# Replacements in a nanobody against MshI

A loop tyrosine stood out in the binding site on agglutinin biogenesis protein MshI, from Pseudomonadota. The site also included a helical surface rich in charged side chains. All structures and effects described here came from computation, with interfaces scored rather than tested in experiments.

Target sequence: MFDSAKIPLEVIDIPEMAQRNIAVRLEEPGRGLALLSFDDDSGLLTVTYNGELYLARHLDVGWEQMVNADEAAKQGYFDRITLELQRSLDNIERQFPFISISRLWVTYMPEAEALRAYLASNLYVAVSVLDLNEVFDFSRVPAVGALDNQARFFLTLGASLRHEEIAL

Starting nanobody (VHH): QVKLQESGGGLVQPGGSLRLSCASSVPISSLNGMGWYRQAPGKQRELVAGITQYGTINYADSVKGRFTISRDDAKNTVFLQMNSLTTEDTAVYYCNAKLLLPDPLPNYWGQGTQVTVSS

Predicted structure:
């Protein structure tokens, strides 16, 4: 598919591959890793193992929906996210028995800690909120590392992280 | 309906050991996973250890190397061996089982067993 296009693909910002580039920096040796990110109207779940992408699943729930929801609606969004995670993690282990997922990372966004706690009560993996300052040094660009900005810059950072540190 | 019965909690000194058991009313081979959660006073419930039907085992960072989860399908029982206990391990420990079918997600919980680590 992409090879049929004569346009260079160096700027294809495929959300799944951008997210994969961040996820591989969080992997534990020999274990799979789940990473859940949100933009304003959608979510993206990826599972990676040994630097390879094995699952990419889009969710119809974004951080703006969760932030703007009353408590009953927020609970409903958390339930939908939890169900999709449970099914996706089960599917990965069934299809790829050599992948044992060690942790779910949730990108920072409003309500991230509430979601983390809810997921942690319902999954058999450790759940952590990702602070990108723990993975990258933003001392030269502190605005990018600010927690309020991390969701906004997440996929852009992933797209800029070419594997093996190859210069553009 | 899955019924879960915990046992093995109690009072233990720091550095001591306990073994928790959780018996299931159904074959544990029919469940998508089983695990242990704990809740200390004033804290949210947290995963301690889980084992999926496919054999994947996960531990909370705070217990890795000290706790071991295991299962015995013949006894329909999941165990949590807890070694090198500290006062930070004091909590109610809950057995949990998951069954992805039917839909929606059923979670099954035991009544909990108290573990108190105190000199």
């Amino acid at each position: 598919m992409f090879d049929s296009a004569k346009i260079p693909l160096e700027v294809i910002d495929i959300p799944e591959m951008a997210q994969r580039n961040i996820a591989v920096r969080l992997e534990e040796p020999g274990r799979g890793l789940a990473l859940l990110s949100f933009d304003d109207d959608s979510g993206l779940l990826t599972v990676t193992y040994n630097g390879e992408l094995y699952l990419a699943r889009h969710l119809d729930v974004g951080w703006e929906q969760m932030v703007n929801a009353d408590e009953a609606a927020k609970q409903g969004y958390f339930d939908r996210i939890t169900l999709e995670l449970q099914r996706s993690l089960d599917n990965i282990e069934r299809q790829f028995p050599f992948i044992s997922i060690s942790r779910l990372w949730v990108t920072y966004m409003p309500e991230a800690e509430a979601l983390r706690a809810y997921l942690a009560s319902n999954l058999y993996v450790a759940v952590s909120v990702l602070d990108l300052n723990e993975v990258f040094d933003f001392s030269r660009v502190p605005a990018v590392g600010a927690l309020d900005n991390q969701a906004r810059f997440f996929l852009t950072l992933g797209a800029s992280l070419r594997h093996e540190e190859i210069a553009l | 309906q899955v019924k879960l019965q915990e046992s093995g909690g109690g009072l233990v000194q720091p550095g001591g050991s306990l073994r928790l058991s959780c018996a299931s009313s159904v074959p544990i081979s029919s469940l998508n996973g089983m695990g242990w959660y704990r809740q200390a006073p004033g804290k949210q419930r947290e995963l301690v250890a889980g084992i999926t039907q496919y054999g994947t085992i996960n531990y909370a960072d705070s217990v890795k190397g000290r706790f071991t989860i295991s299962r015995d399908d013949a006894k329909n029982t999941v165990f949590l061996q807890m070694n090198s206990l500290t006062t930070e391990d004091t909590a109610v420990y809950y057995c949990n089982a998951k069954l992805l079918l039917p839909d929606p997600l059923p979670n099954y919980w035991g009544q909990g067993t108290q573990v108190t680590v105190s000199s």

Numbering is sequential along each chain and follows no antibody scheme. The tyrosine, target Tyr124, met the binder's framework and all three complementarity-determining regions (CDRs). Each trial made replacements in the best design so far, the incumbent, and was compared with it.

## Trial 1: p.Gly33Pro

Binder Gly33, in CDR1, hydrogen-bonded through its backbone to target Tyr124. Proline was predicted to impair binding severely, and no reliable complex emerged. Proline lacks an amide hydrogen and restricts the backbone, either of which may have disrupted that bond.

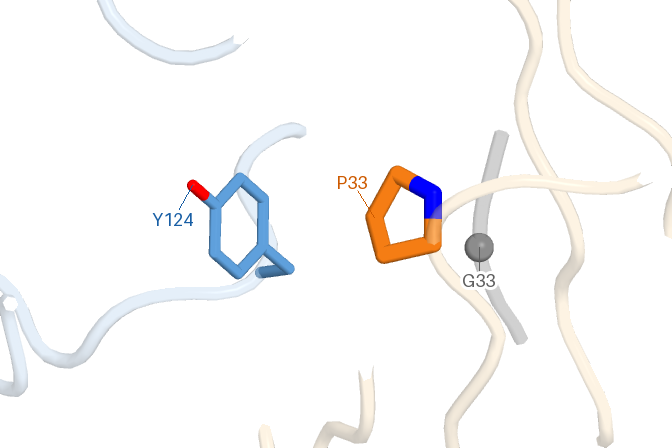
The p.Gly33Pro replacement beside target Tyr124, with the old residue gray, the new one orange and the target blue. Each close-up shows one of several predicted models, with close polar atoms joined by dashes; some don't hold up in repeat predictions, and the text doesn't count them.

## Trial 2: p.Met34Leu and p.Thr56Met

In CDR1, Met34 grazed target Tyr124, while CDR2 Thr56 hydrogen-bonded to target Glu93 and rested against Ser100. The pair was far inferior by the score, leaving the binder's placement uncertain. Losing the threonine hydroxyl was a plausible cause, but neither replacement was tested alone.

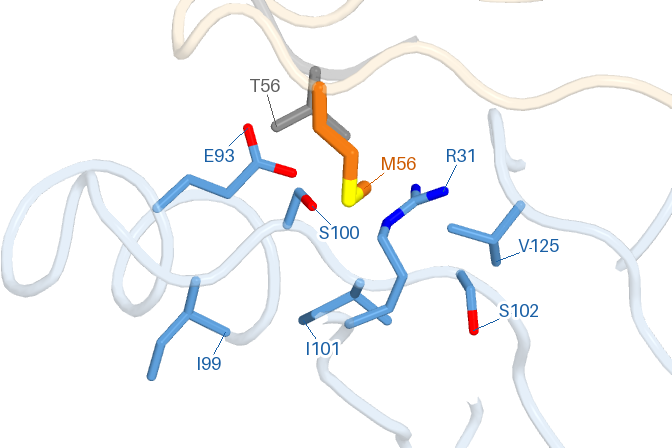
The p.Thr56Met replacement overlaid on the incumbent's pose, near target Glu93 and Ser100.

## Trial 3: p.Met34Trp and p.Gly50Lys

Met34 in CDR1 and Gly50 in CDR2 each touched target Tyr124 only lightly. The predicted effect was strongly negative, with no dependable binding arrangement. The larger side chains may have crowded the tyrosine.

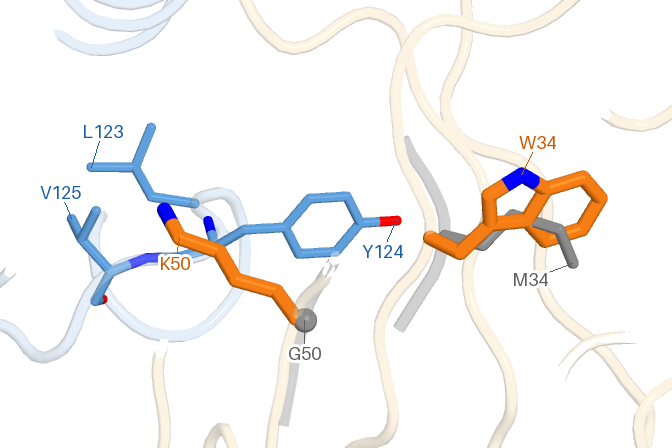
The p.Met34Trp and p.Gly50Lys replacements overlaid on the incumbent's pose, with target Leu123, Tyr124 and Val125.

## Trial 4: p.Asn96Met and p.Leu100Asn

In CDR3, Asn96 hydrogen-bonded to target Tyr124 through both backbone and side chain, and Leu100 lay against target Gln86 and Asp90. The variant was far inferior by the score and could not be placed with confidence. Loss of the asparagine's amide, the leucine's packing or both could have been responsible.

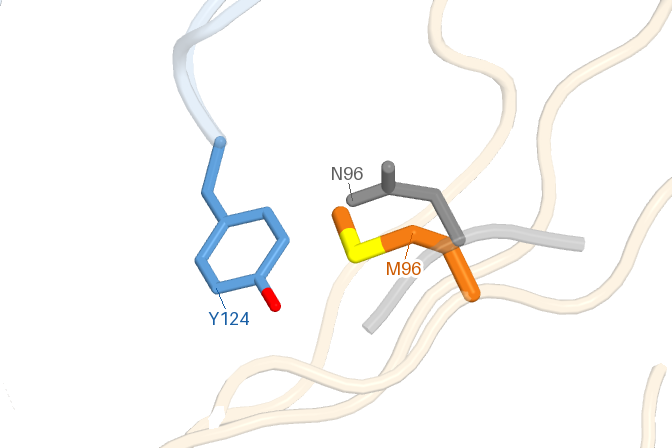
The p.Asn96Met replacement beside target Tyr124.

## Trial 5: p.Pro104Arg

Pro104, in CDR3, had no stable contact with the target. Arginine was predicted to improve binding, and this design became the incumbent. Arg104 merely brushed target Leu83, while a few contacts elsewhere disappeared, including the bond from framework Tyr37 to the target's Leu123 backbone. The contacts did not explain the gain.

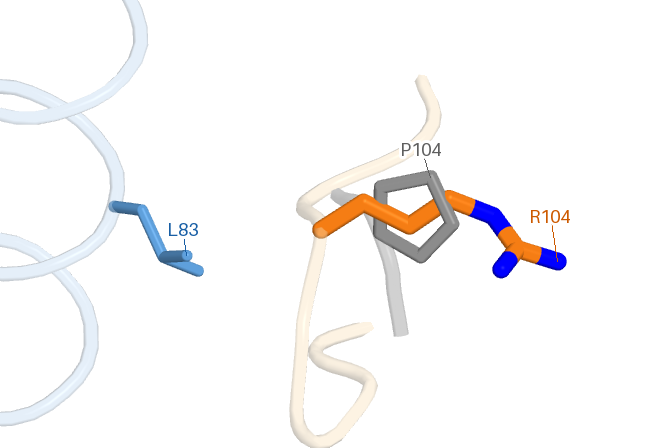
The p.Pro104Arg replacement near target Leu83.

## Trial 6: p.Asn58Asp and p.Leu100Trp

CDR2 Asn58 hydrogen-bonded to the backbone of target Tyr124, and CDR3 Leu100 leaned on target Gln86, Arg87 and Asp90. The predicted effect was sharply negative, and no convincing complex formed. Aspartate cannot donate asparagine's hydrogen bond, and tryptophan may have been too bulky, though their effects were not separated.

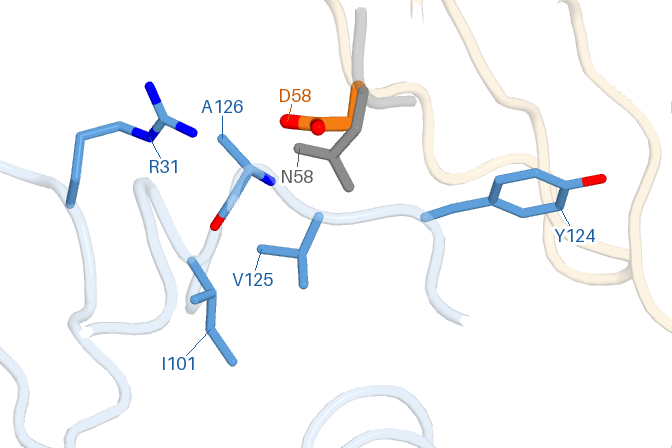
The p.Asn58Asp replacement near target Arg31, Ile101, Tyr124 and Val125.

## Trial 7: p.Asp103Asn

Asp103, in CDR3, skimmed target Leu83 and Arg87. The predicted effect of removing its charge was neutral, so the incumbent stayed. Asparagine made the same faint contacts, suggesting that the charge contributed little.

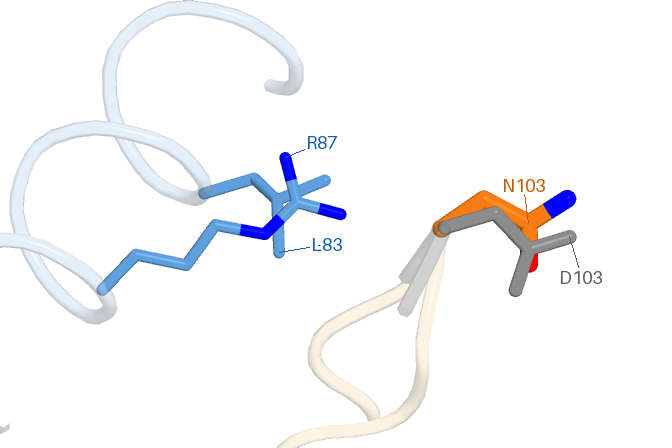
The p.Asp103Asn replacement with target Leu83 and Arg87.

## Trial 8: p.Asp103Glu

The same binder aspartate, at the fringe of target Leu83 and Arg87, was lengthened by one carbon. The variant was about level by the score and was not kept. Glutamate touched both just as lightly, and binder Thr56 regained its contact with target Ser100.

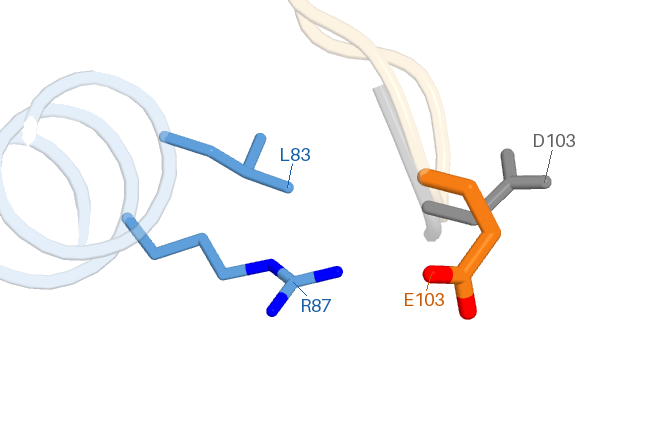
The p.Asp103Glu replacement with target Leu83 and Arg87.

## Trial 9: p.Leu101Lys

CDR3 Leu101 also made glancing contact with target Leu83 and Arg87. Predicted binding was essentially unchanged, and the incumbent remained. Lysine kept those marginal contacts, so the position was probably exposed enough to accept a charge.

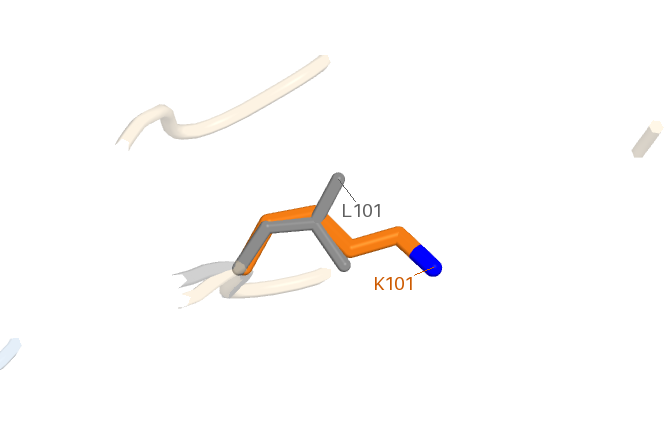
The p.Leu101Lys replacement, with no target residue near enough to draw.

## Trial 10: p.Leu31Phe and p.Tyr54Arg

CDR1 Leu31 had no consistent target contact, whereas CDR2 Tyr54 lay against target Asp90, Glu93 and Arg94. The pair was superior by the score, and both were carried forward.

Phe31 likewise found no steady partner. Arg54 sat against target Glu93 and Arg94, where nearby acidic groups may have offset repulsion between the arginines. In the framework, Gln44 gained a hydrogen bond to target Arg116, and Tyr37 and Leu47 recovered contacts with target Leu123 and Val125, respectively. Neither replacement could be credited alone.

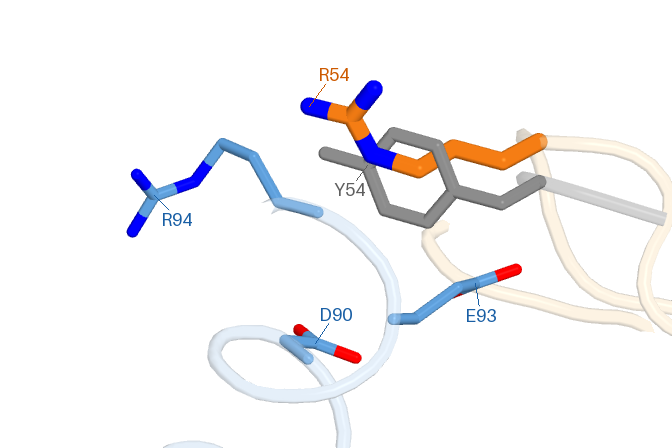
The p.Tyr54Arg replacement with target Asp90, Glu93 and Arg94.

## Trial 11: p.Arg54Tyr and p.Asn107Gln

Binder Arg54 contacted target Glu93 and Arg94, and CDR3 Asn107 hydrogen-bonded to target Asn122. The variant roughly tied with the incumbent by the score and was set aside. Tyr54 preserved the packing and Gln107 the bond. Unless the replacements offset each other, tyrosine served about as well as arginine here.

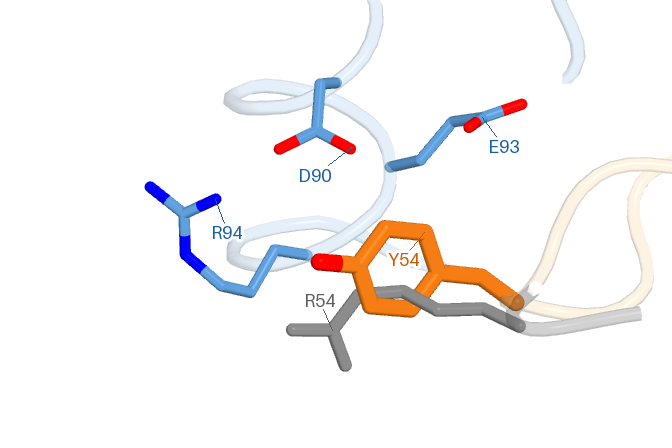
The p.Arg54Tyr replacement with target Asp90, Glu93 and Arg94.

## Trial 12: p.Arg54Trp

Binder Arg54, still against target Glu93 and Arg94, was next replaced alone. Tryptophan was predicted to impair binding. It retained the packing and added a hydrogen bond to target Asp90, so the contacts offered no explanation. Its broad, rigid ring perhaps fitted less well than arginine or tyrosine.

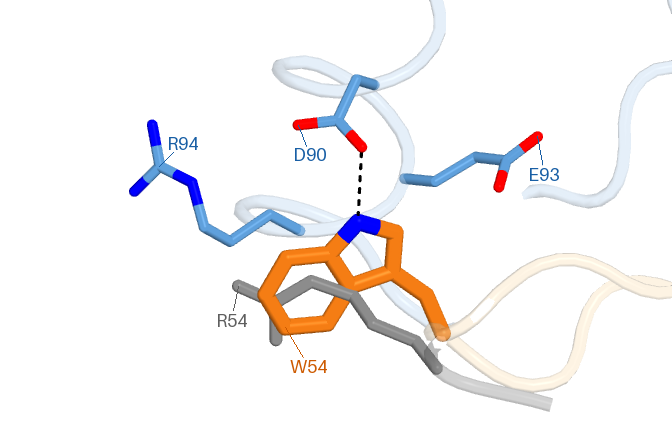
The p.Arg54Trp replacement with target Asp90, Glu93 and Arg94.

## Trial 13: p.Asn96Tyr

Binder Asn96 held target Tyr124 through backbone and side-chain hydrogen bonds. Tyrosine had a strongly negative predicted effect, and the binder found no trustworthy position. This single replacement suggested a need for a small polar side chain, consistent with trial 4.

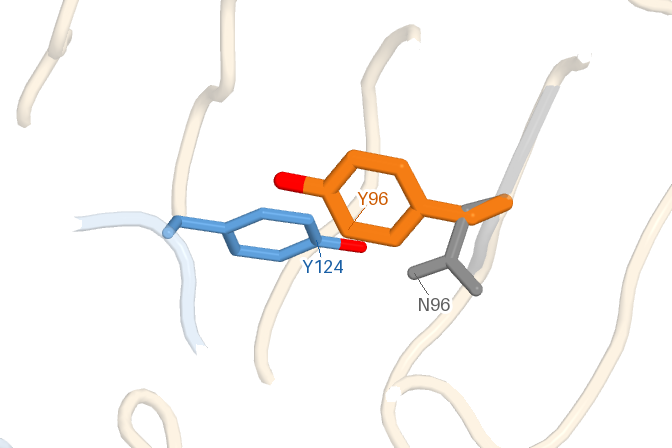
The p.Asn96Tyr replacement overlaid on the incumbent's pose, beside target Tyr124.

## Trial 14: p.Asn58Leu and p.Lys98Ile

Binder Asn58 hydrogen-bonded to the target backbone at Ile101 and Tyr124. CDR3 Lys98 bonded to the backbone of target Asn122 and lay along Leu123 and Tyr124. The pair was predicted to impair binding greatly, and the complex was poorly defined. Neither aliphatic side chain could form those bonds, a likely contributor.

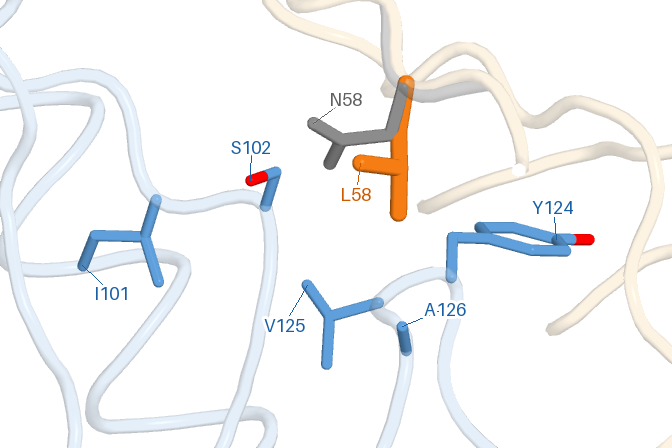
The p.Asn58Leu replacement overlaid on the incumbent's pose, near target Ile101, Ser102 and Tyr124.

## Trial 15: p.Lys98Tyr

Binder Lys98, running alongside target Asn122, Leu123 and Tyr124, was now replaced alone. The predicted effect was positive, making this the incumbent.

Tyr98 packed against target Tyr124 and Gln86 and hydrogen-bonded to the latter. A ring tipped with a hydroxyl apparently suited the span between loop and helix. Framework Gln44 gained bonds to target Ser121 and the Ala117 backbone, while binder Tyr37 and Asn107 lost bonds to the target's Ser121 backbone and Asn122, respectively.

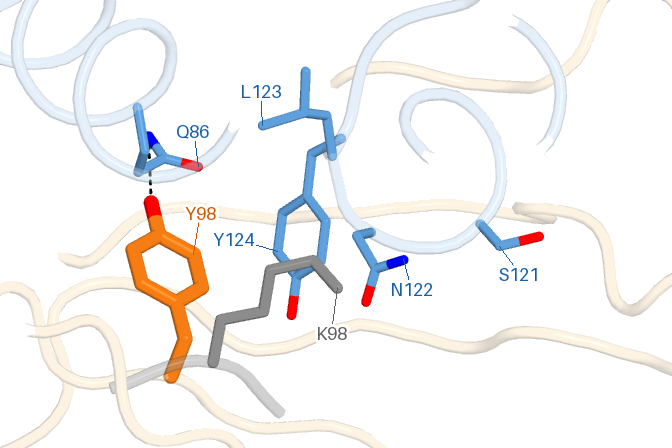
The p.Lys98Tyr replacement near target Gln86, Asn122 and Tyr124.

## Trial 16: p.Arg54Gly and p.Asn58Thr

In this incumbent, binder Arg54 formed salt bridges with target Asp90 and Glu93, and binder Asn58 bonded to the target's Tyr124 backbone. The variant was far inferior by the score. Thr58 kept that bond and nestled against target Tyr124 and Val125, but Gly54 offered only a backbone bond to target Glu93. Losing the arginine's packing and salt bridges probably mattered, although threonine could have contributed.

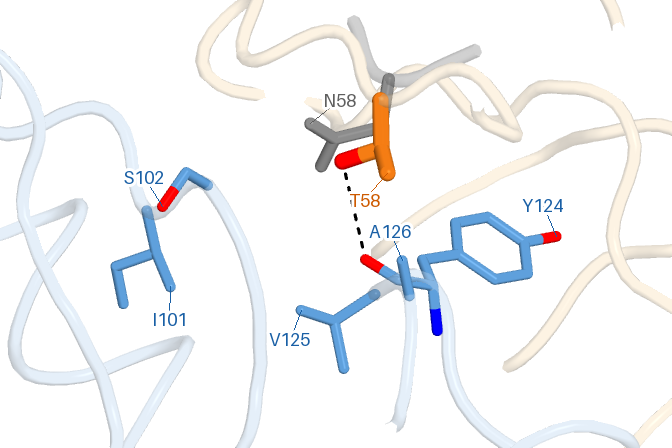
The p.Asn58Thr replacement near target Tyr124 and Val125.

## Trial 17: p.Arg54Val and p.Asn96Val

Valines replaced binder Arg54, which paired with target Asp90 and Glu93, and binder Asn96, which bonded to target Tyr124. The predicted effect was heavily negative, with no credible docking arrangement. Removing polar side chains at either site, or both, may have been the cause.

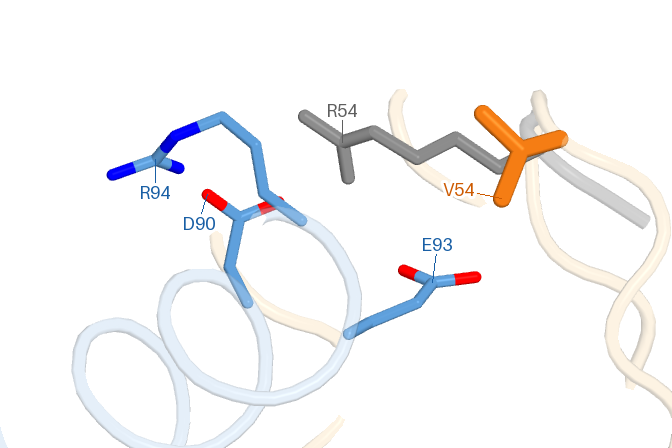
The p.Arg54Val replacement overlaid on the incumbent's pose, with target Asp90, Glu93 and Arg94.

## The resulting design

The best design came from trial 15 and carried p.Leu31Phe, p.Tyr54Arg, p.Lys98Tyr and p.Pro104Arg. It was far superior to the start by the score, with a confidently predicted interface.

Final sequence: QVKLQESGGGLVQPGGSLRLSCASSVPISSFNGMGWYRQAPGKQRELVAGITQRGTINYADSVKGRFTISRDDAKNTVFLQMNSLTTEDTAVYYCNAYLLLPDRLPNYWGQGTQVTVSS

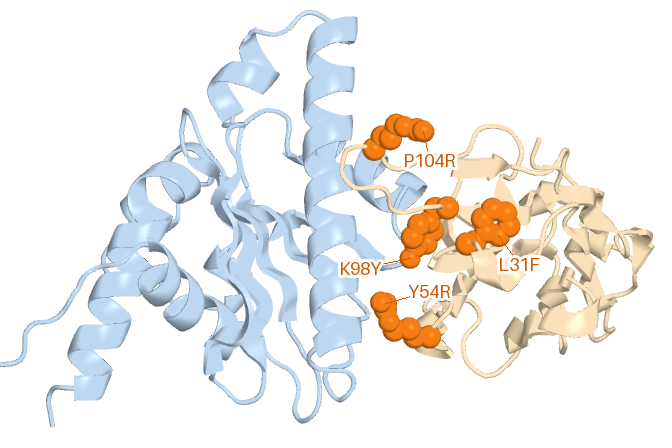
The whole final complex, with the target pale blue, the binder pale orange and the replaced side chains as orange spheres.

## What MshI wanted from a binder

The predictions favored a close fit around target Tyr124. On the binder, this meant packing from Tyr37 and Leu47, hydrogen bonds from the Gly35 backbone and the small amides Asn58 and Asn96, and a tyrosine at 98 that also reached target Gln86.

Along the helix, they favored binder Thr52 and Thr56 bonding to target Glu93, with arginine or possibly tyrosine at binder position 54. Binder Leu100 and Leu105 supplied aliphatic packing, while framework Asp61 paired with target Arg103 on a strand. Binder positions 101 and 103 tolerated the replacements tried, and Arg104 helped for no evident structural reason.

The predictions disfavored proline at binder position 33, tryptophan at 54 and tyrosine at 96. Paired replacements also argued, less specifically, against adding bulk at 34 and 50, replacing Leu100, or putting nonpolar side chains at 54, 56, 58 and 96.